# Antibody design against an anaerobic benzoate catabolism transcriptional regulator

Target, the regulator from Planctomycetaceae, possibly a single domain: MNEFAERLRSDRREAGLTVREVAELSGISFSYITKIETGRSGSGVSPEIVTALAKALQRDELEYLYLSGVVPPPLNDLLADGESRSFVRALLASRLKSKGWERLRSALSGSSPTSSGSRTQRKPKSRRKAVA

Starting Fv, with heavy (HC) and light (LC) chains each numbered sequentially: VH: EVKLDETGGGLVQPGRPMKLSCVASGFDISDDRMNWVRQSPEKGLEWVAQIQDEADDYETYYSDSVKGRFTISRDDSKSSVYLQMNNLRAEDMGIYYCTSRLDFVPYWGQGTLVTVSA VL: DVVMTQTPLSLPVSLGDQASISCRSSQSFLNKIGMALFHWYLQKPGQSPKLLIYKVSNRHSGVPDRFSGSGSGTDFTLKISRVEAEDLGVYFCSQETFSGITFGGGTKLEIK

Folding the sequences together gives this model.
Amino acid sequence: MNEFAERLRSDRREAGLTVREVAELSGISFSYITKIETGRSGSGVSPEIVTALAKALQRDELEYLYLSGVVPPPLNDLLADGESRSFVRALLASRLKSKGWERLRSALSGSSPTSSGSRTQRKPKSRRKAVA
Amino acid sequence: EVKLDETGGGLVQPGRPMKLSCVASGFDISDDRMNWVRQSPEKGLEWVAQIQDEADDYETYYSDSVKGRFTISRDDSKSSVYLQMNNLRAEDMGIYYCTSRLDFVPYWGQGTLVTVSA
Amino acid sequence: DVVMTQTPLSLPVSLGDQASISCRSSQSFLNKIGMALFHWYLQKPGQSPKLLIYKVSNRHSGVPDRFSGSGSGTDFTLKISRVEAEDLGVYFCSQETFSGITFGGGTKLEIK
Repeated sequence: MNEFAERLRSDRREAGLTVREVAELSGISFSYITKIETGRSGSGVSPEIVTALAKALQRDELEYLYLSGVVPPPLNDLLADGESRSFVRALLASRLKSKGWERLRSALSGSSPTSSGSRTQRKPKSRRKAVA
Repeated sequence: EVKLDETGGGLVQPGRPMKLSCVASGFDISDDRMNWVRQSPEKGLEWVAQIQDEADDYETYYSDSVKGRFTISRDDSKSSVYLQMNNLRAEDMGIYYCTSRLDFVPYWGQGTLVTVSA
Repeated sequence: DVVMTQTPLSLPVSLGDQASISCRSSQSFLNKIGMALFHWYLQKPGQSPKLLIYKVSNRHSGVPDRFSGSGSGTDFTLKISRVEAEDLGVYFCSQETFSGITFGGGTKLEIK
């Protein structure tokens, strides 16, 4: 069986749910979920179905998409834009480790204009942001 | 209408066996887990056994008080669940209910009385 | 093993009173999706338990809105805003897991 099928079955059982109950929560048919869990879903599971299952089981959607072998649709959007694509290319070349990832995540959070820091609403000071 | 009908109770001597049956109507039990629950004045409500559906390989679970003596089984083609009770003891006396969990909603039958007496 | 403790064991009331029944579990059984399969039942003499509240706070079909359930973690409460004669009987709580069910010991709601 494939890794996604085993993980889906494991996560469902850990949640204490029958396949019928997952079908009720996800809106996906009982028979199709059974096919997924037994490795009989055919050519793969659509990103929409994988996401619905992750939401129903409150699991990480990106991890489920990875396990199912599906590129998350938002990542496709990153590749469509030249600047985003250049960043992705640099990211893949960097071979970051845990600390590098943590620094990058921190930098992204700090740049958000609607960050949870809205309670303090500090405006960026003296940032050059020399965007032409 | 969802309905669960237990049968097979009665008087039995200690150490003897008895088999209970539960017939479901108004829903398809083949996709559902099924339970036996018993009730006595001394212990109140007590879960006895559970059997899973086919998707979970018909796995069975038992309370410690009955493990090794009782066997739960099912026949989905007859919409039925069974409880084989061996080596019955006085503490097994009570009303036995068949229950289901249909889409998070538990349903109960009317119960069948098991009396264990010399 | 999980123990479900119901309090009080007996709850004498006058008709029209508010009633509150508590159920405490020795450990939490929230499933991995944060759902508590926690239910309340009413049993009248000669009858099987009848479902009142499922999944903590959802009233079963036909249950009057004077019944409400609440709680989380290990502590759960059933409230009856105005007790009527048909509400008298024994109340049970239960909690389901993948492989079993645990019940409270019961609370008898009765007239003073």

The structures and binding effects described here, however believable, are computed rather than measured.

## Trial 1: HC Asp56Val/Glu59Gln

Q: What happens when these CDR-H2 acids become neutral?

A: Predicted binding is far weaker than for the starting design, which remains the current lead. HC Asp56 forms salt bridges with the target's helical Arg9, Arg12 and Arg13, and HC Glu59 also pairs with Arg13. The variant cannot be placed reliably, plausibly because neither valine nor glutamine offers this positive patch a complementary charge.

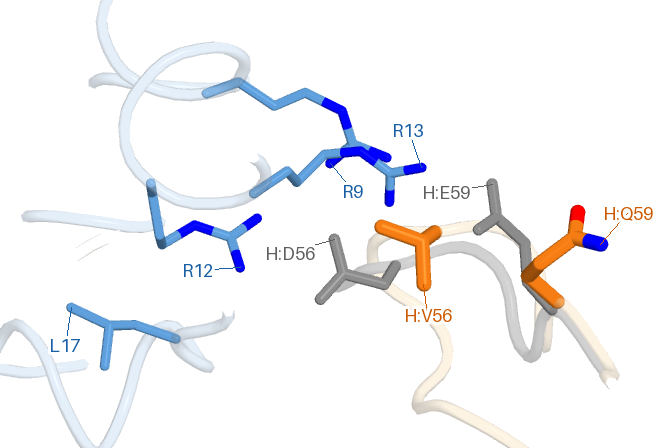
HC Asp56Val/Glu59Gln overlaid on the earlier pose near target Arg9, Arg12 and Arg13, with old side chains gray, new ones orange and target residues blue. Dashes in these pictures mark polar contacts in a single prediction; the discussion ignores those that don't recur across predictions.

## Trial 2: HC Glu59Trp/Arg101Glu

Q: How does tryptophan in CDR-H2 fare alongside a charge reversal in CDR-H3?

A: The variant is a much poorer predicted binder and is dropped. In the lead, HC Arg101 pairs with target Glu21 and hydrogen-bonds to the Gly16 backbone. Glutamate would probably repel Glu21, while tryptophan cannot replace HC Glu59's salt bridge to target Arg13. No dependable pose emerges to check either inference.

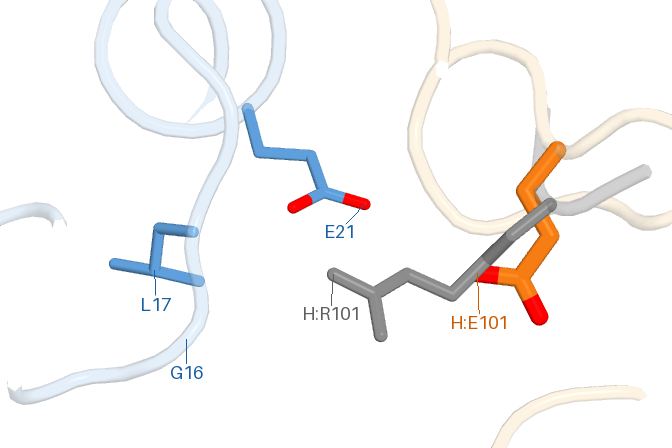
HC Arg101Glu with target Gly16, Leu17 and Glu21.

## Trial 3: HC Asp31Ser and LC Phe98Tyr

Q: What comes of placing hydroxyl groups in CDR-H1 and CDR-L3?

A: Predicted affinity rises, and this becomes the current lead. HC Ser31 keeps aspartate's contacts with target Arg20 and Phe30 and adds a hydrogen bond to Arg20. LC Tyr98 rests against target Gly16, whereas phenylalanine also reached Arg13, and LC Lys32 loses its salt bridge to target Glu14. The new hydrogen bond may help, but neither mutation is tested alone.

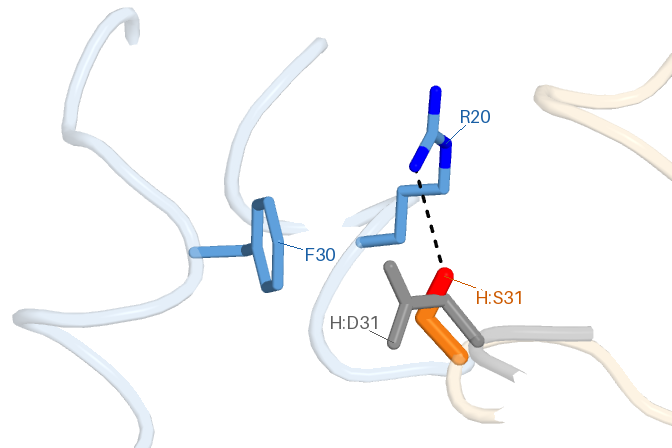
HC Asp31Ser with target Arg20 and Phe30.

## Trial 4: HC Asp56Glu and LC Lys32Met

Q: How does a longer acid in CDR-H2 combine with methionine in CDR-L1?

A: The design is predicted to bind far worse, so the lead stands. There, HC Asp56 pairs with target Arg12 and Arg13, and LC Lys32 lies against target Glu14 and Ala15. The variant has no trustworthy pose. Glutamate's extra reach may misplace its charge, or losing lysine beside an acid may matter.

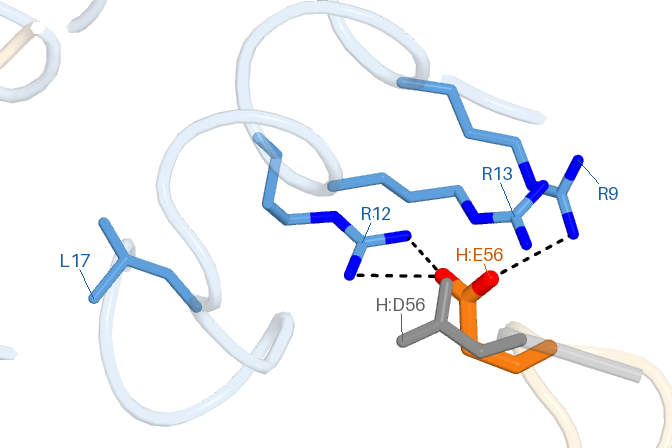
HC Asp56Glu with target Arg9, Arg12 and Arg13.

## Trial 5: HC Glu59Asp/Phe104Leu

Q: What do smaller, chemically similar residues do in CDR-H2 and CDR-H3?

A: Predicted binding is weaker, and neither is kept. HC Asp59 preserves the salt bridge to target Arg13, and HC Asp32 gains one to Arg20. HC Leu104 still meets target Leu17 and Glu21 but misses Leu25, which phenylalanine reached. This suggests that the partly hydrophobic surface suits a larger side chain.

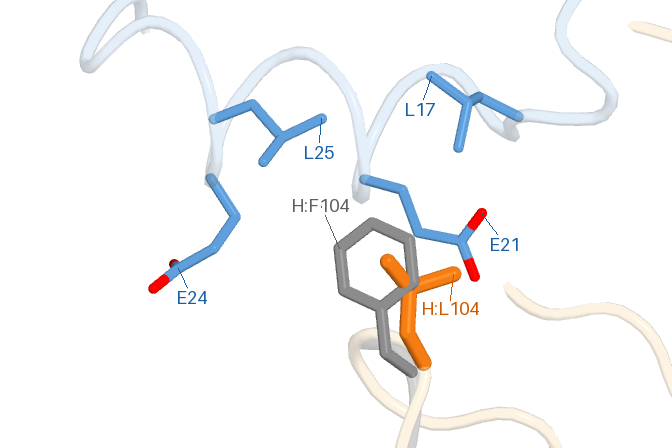
HC Phe104Leu with target Leu17, Glu21, Glu24 and Leu25.

## Trial 6: HC Ser31Ala/Arg101Ser

Q: What follows from trimming these CDR-H1 and CDR-H3 side chains?

A: Predicted affinity falls, leaving the lead unchanged. HC Ala31 stays against target Arg20 and Phe30 but has no hydroxyl to hydrogen-bond with Arg20. HC Ser101 makes no lasting contact, giving up arginine's bonds to target Gly16 and Glu21. HC Arg33 pairs with Glu21 instead, apparently without making up the loss.

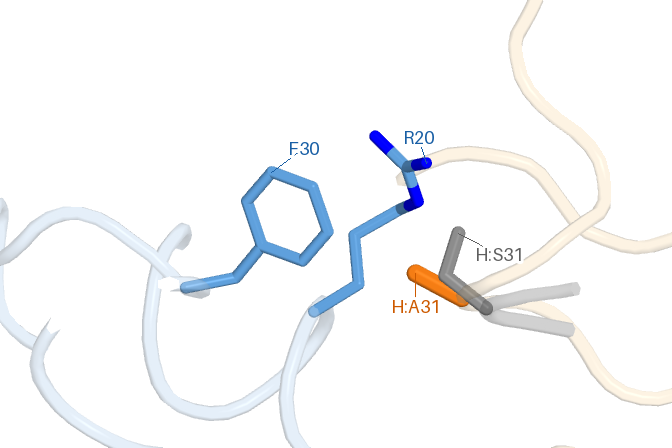
HC Ser31Ala with target Arg20 and Phe30.

## Trial 7: HC Ser31Asp and LC Lys32Glu

Q: How does the design respond to added acids in CDR-H1 and CDR-L1?

A: It is a poorer predicted binder and is set aside. HC Asp31 replaces serine's hydrogen bond to target Arg20 with a salt bridge, but HC Asp103 loses its own bridge to that arginine. LC Glu32 leaves target Glu14 and Ala15 and only grazes Gln58. Its neighbors LC Asn31 and Ile33 lose hydrogen bonds to target Ala15 and Gln58, respectively, suggesting a disturbed loop.

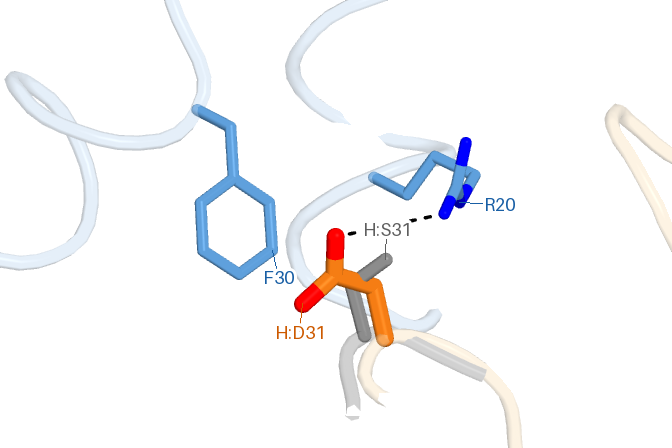
HC Ser31Asp with target Arg20 and Phe30.

## Trial 8: HC Asp103Asn and LC Lys32Glu

Q: What if that CDR-L1 glutamate accompanies an amide in CDR-H3?

A: The pair is predicted to bind worse, and the lead holds. HC Asn103 escapes aspartate's like-charge encounter with target Glu24 but forfeits the salt bridge to Arg20, merely brushing both. LC Glu32 keeps lysine's contacts with target Glu14 and Ala15 and pairs with Arg59, yet brings negative charge close to Glu14. Either trade could be responsible.

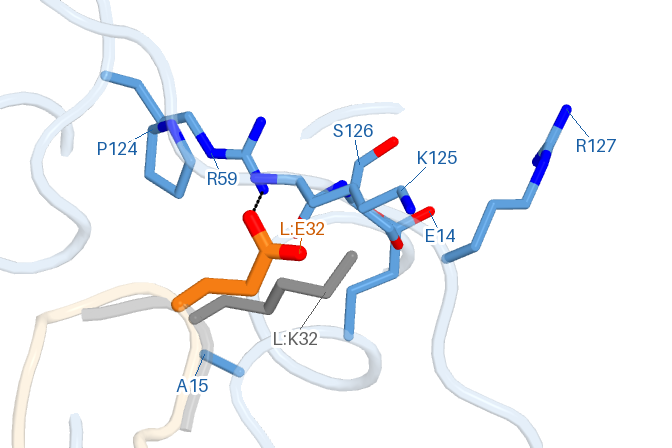
LC Lys32Glu near target Glu14, Ala15 and Arg59, with the old binder overlaid on the new pose.

## Trial 9: HC Asp56Asn/Leu102Val

Q: How do asparagine in CDR-H2 and valine in CDR-H3 perform?

A: Predicted binding weakens, so both are discarded. HC Asn56 resembles aspartate in shape, but a hydrogen bond to target Arg12 replaces the salt bridges to Arg12 and Arg13. The shorter HC Val102 loses leucine's contact with target Arg20. New salt bridges from HC Asp57 to target Arg13 and HC Asp32 to Arg20 seem not to compensate.

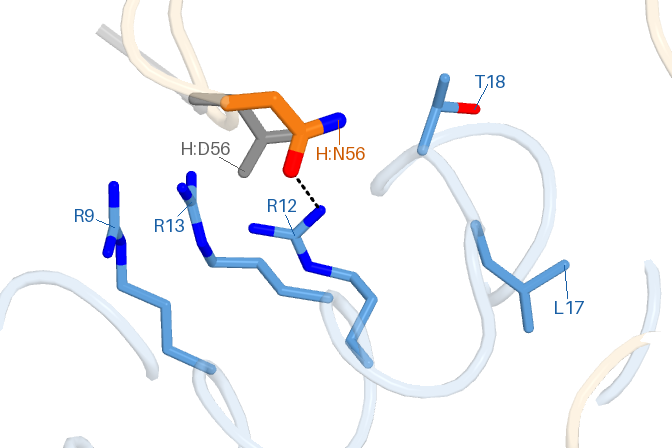
HC Asp56Asn with target Arg9, Arg12 and Arg13.

## Trial 10: HC Arg33Tyr/Asp53Pro

Q: What is the effect of tyrosine in CDR-H1 and proline in CDR-H2?

A: The result is a poorer predicted binder, and the lead stays. HC Tyr33 leans on target Thr18 but gives up arginine's hydrogen bond to the Gly16 backbone. HC Pro53 loses aspartate's faint contact with Thr18. HC Phe104 gains a backbone hydrogen bond to target Glu21, while HC Asp103 loses its bridge to Arg20. The exposed backbone of this target loop may prefer arginine's hydrogen-bond donors.

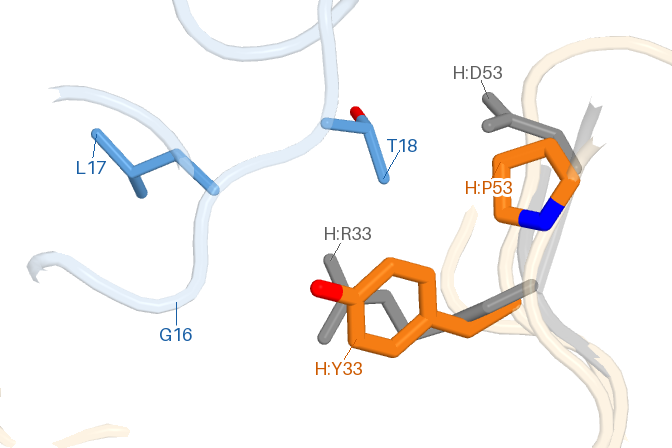
HC Arg33Tyr/Asp53Pro with target Gly16, Leu17 and Thr18.

## Trial 11: HC Asp56Trp and LC Ile33Gln

Q: What does tryptophan in CDR-H2 do together with glutamine in CDR-L1?

A: Predicted affinity falls sharply, and neither is carried forward. Tryptophan puts uncharged bulk where HC Asp56 paired with target Arg12 and Arg13. Polar glutamine replaces LC Ile33, which nestled against target Leu57 and Gln58 and hydrogen-bonded to Gln58 through its backbone. Both look mismatched, though the pose is too uncertain to tell.

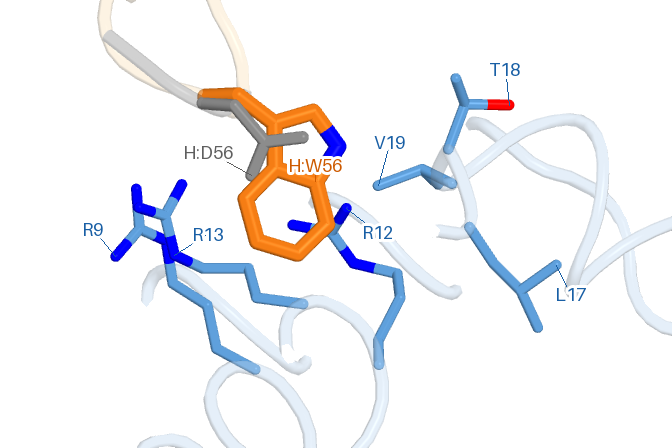
HC Asp56Trp overlaid on the earlier pose near target Arg9, Arg12 and Arg13.

## Trial 12: LC Gly34Ser/Ala36Phe

Q: What happens when these small CDR-L1 residues grow?

A: The variant is a better predicted binder and becomes the current lead. Neither original residue touched the target consistently. Now LC Ser34 skims target Glu14 and Ala15, while LC Phe36 and Ile33 both meet Leu25.

Elsewhere, LC Leu37 reaches target Gly16, and HC Asp32 replaces HC Asp103 as Arg20's salt-bridge partner. HC Phe104 loses target Leu17, and LC Asn31 its hydrogen bond to Ala15. Covering hydrophobic Leu25 plausibly outweighs these losses.

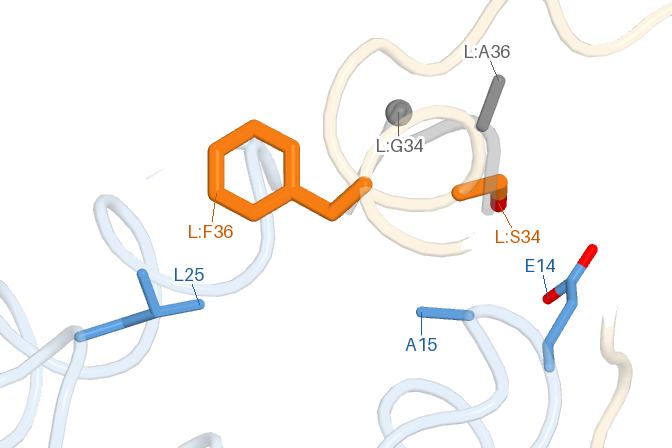
LC Gly34Ser/Ala36Phe near target Glu14, Ala15 and Leu25, with the old binder overlaid on the new pose.

## Trial 13: LC Ile33Val/Ser34Lys

Q: How do neighboring valine and lysine residues behave in CDR-L1?

A: Predicted binding is essentially unchanged, so the lead is retained. LC Val33 keeps isoleucine's contact with target Ala15 and trades Leu25 for Leu17, Leu57 and Gln58. LC Lys34 sits closer against target Glu14 and Ala15 than serine did, forming a salt bridge with Glu14. The contacts do not explain why this brings no gain.

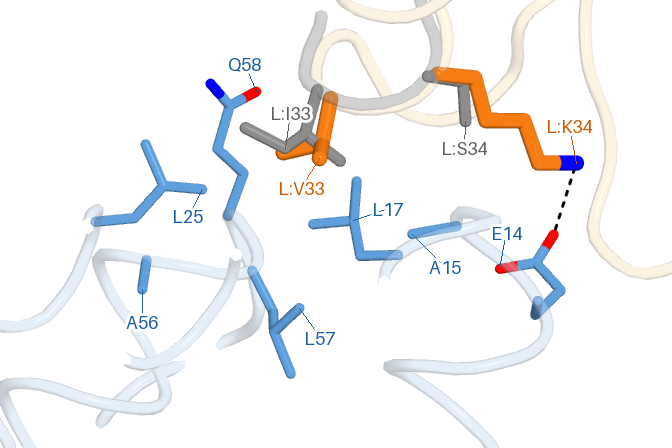
LC Ile33Val/Ser34Lys with target Glu14, Ala15, Leu17, Leu25, Leu57 and Gln58.

## Trial 14: HC Arg33Val/Asp56Glu

Q: What results from valine in CDR-H1 with glutamate in CDR-H2?

A: This design is predicted to bind much worse and is dropped. HC Val33 loses arginine's hydrogen bond to target Gly16 and scarcely reaches Thr18. HC Glu56 keeps the salt bridges to target Arg9, Arg12 and Arg13, but HC Asp57 loses its bridge to Arg9. The longer acid may unsettle its neighbor, although removing HC Arg33 could matter as much.

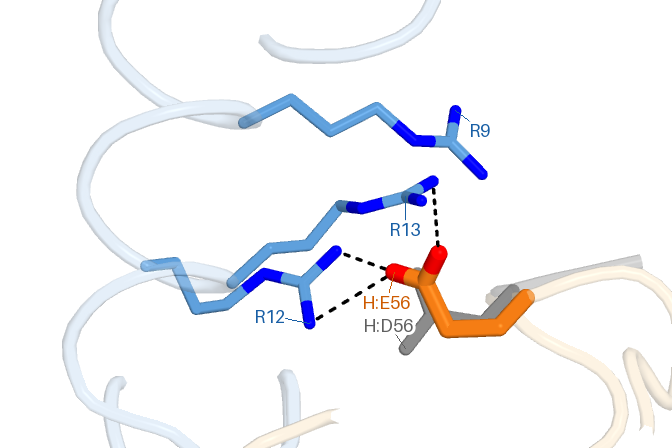
HC Asp56Glu with target Arg9, Arg12 and Arg13.

## Trial 15: HC Asp32Leu and LC Ile33Val

Q: How does leucine in CDR-H1 combine with valine in CDR-L1?

A: Predicted binding is stronger, making this the current lead. HC Leu32 trades a salt bridge with target Arg20 for nonpolar contact. This may free Arg20 for other partners, since HC Ser31 regains its hydrogen bond and HC Asp103 its salt bridge. HC Phe104 adds a backbone hydrogen bond to target Glu21.

LC Val33 again leaves target Leu25 for Leu17, Leu57 and Gln58, keeping Ala15. Valine brought no gain beside lysine in trial 13, which hints at a role for leucine without isolating it.

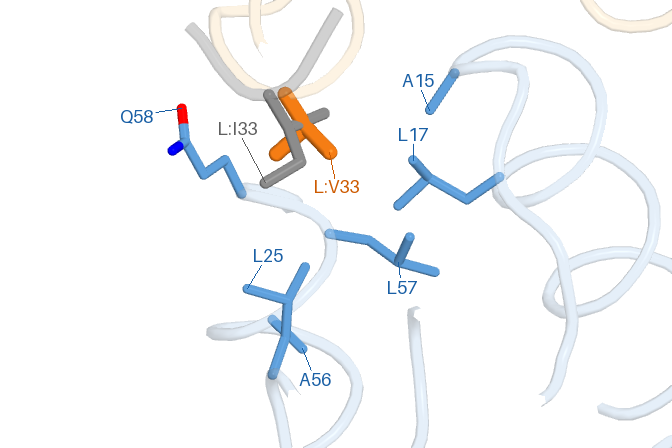
LC Ile33Val with target Ala15, Leu17, Leu25, Leu57 and Gln58.

## Trial 16: HC Arg101His/Phe104Ser

Q: What do histidine and serine do in CDR-H3?

A: Predicted affinity drops steeply, and the lead stands. HC His101 only grazes target Glu21, losing arginine's bonds to it and to Gly16. HC Ser104 hydrogen-bonds to target Glu24 but abandons phenylalanine's close fit against Glu21, Glu24 and Leu25. The binder shifts, and HC Asp103 loses its bridge to target Arg20. HC Arg33 and LC Phe36 take up contact with Glu21, apparently as inadequate substitutes.

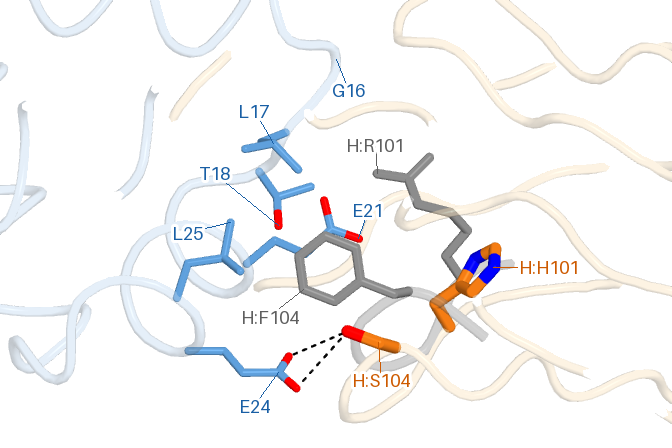
HC Arg101His/Phe104Ser with target Gly16, Glu21, Glu24 and Leu25.

## Trial 17: HC Leu102Gly/Phe104Asp

Q: How does CDR-H3 respond to glycine and aspartate?

A: The variant is a far poorer predicted binder and is not kept. HC Leu102 touched target Arg20 only lightly, and glycine just brushes Thr18, Arg20 and Glu21. HC Asp104 loses phenylalanine's contacts and sits near target Glu24, where repulsion is likely. The binder moves, and a new salt bridge from LC Lys55 to Glu24 does not rescue it.

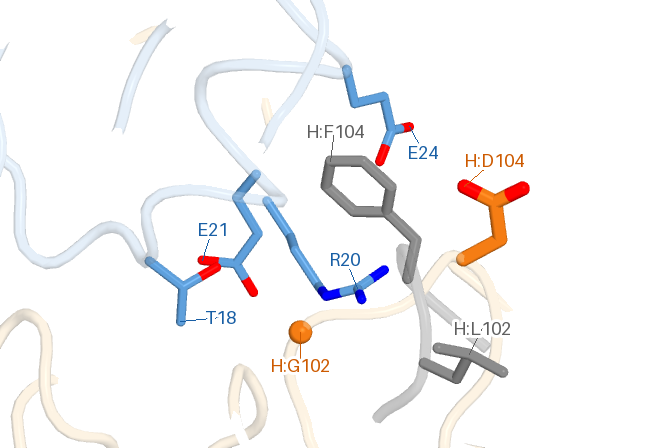
HC Leu102Gly/Phe104Asp near target Thr18, Arg20, Glu21 and Glu24, with the old binder overlaid on the new pose.

## The resulting design

The best design comes from trial 15 and carries HC Asp31Ser/Asp32Leu and LC Ile33Val/Gly34Ser/Ala36Phe/Phe98Tyr. It is predicted to bind far better than the start, with moderate confidence in the modelled interface.

Its sequence: VH: EVKLDETGGGLVQPGRPMKLSCVASGFDISSLRMNWVRQSPEKGLEWVAQIQDEADDYETYYSDSVKGRFTISRDDSKSSVYLQMNNLRAEDMGIYYCTSRLDFVPYWGQGTLVTVSA VL: DVVMTQTPLSLPVSLGDQASISCRSSQSFLNKVSMFLFHWYLQKPGQSPKLLIYKVSNRHSGVPDRFSGSGSGTDFTLKISRVEAEDLGVYFCSQETYSGITFGGGTKLEIK

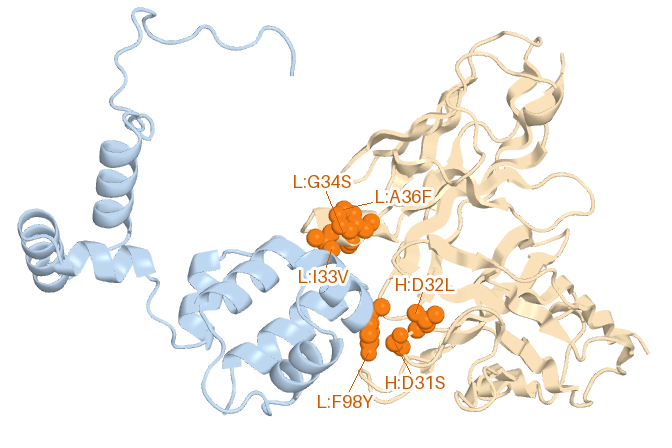
The final complex, with the target pale blue, the binder pale orange and side chains that differ from the start as orange spheres.

## What this target wants

Because mutations come in pairs, individual preferences are inferences. The predictions favor acids at HC 56, 57 and 59 facing target Arg9, Arg12 and Arg13, especially aspartate at HC 56. LC Tyr98 also hydrogen-bonds to Arg13 in the final model. They favor arginine at HC 33 and 101, both bonding to the target's Gly16 backbone, with HC Arg101 also pairing with Glu21.

Around target Arg20, the favored arrangement is mixed: a small hydroxyl at HC 31, leucine at HC 32 and an acid at HC 103. The target's Leu17, Leu25 and Leu57 suit hydrophobic partners, with phenylalanine at HC 104 and LC 36 covering Leu25 and valine at LC 33 reaching the others.

The predictions argue against neutralizing or lengthening HC Asp56, replacing either of those HC arginines, shrinking HC Phe104, or placing acids at HC 101, HC 104 or LC 32, near target glutamates. An added salt bridge is no guarantee of stronger predicted binding, particularly when existing contacts are lost with it.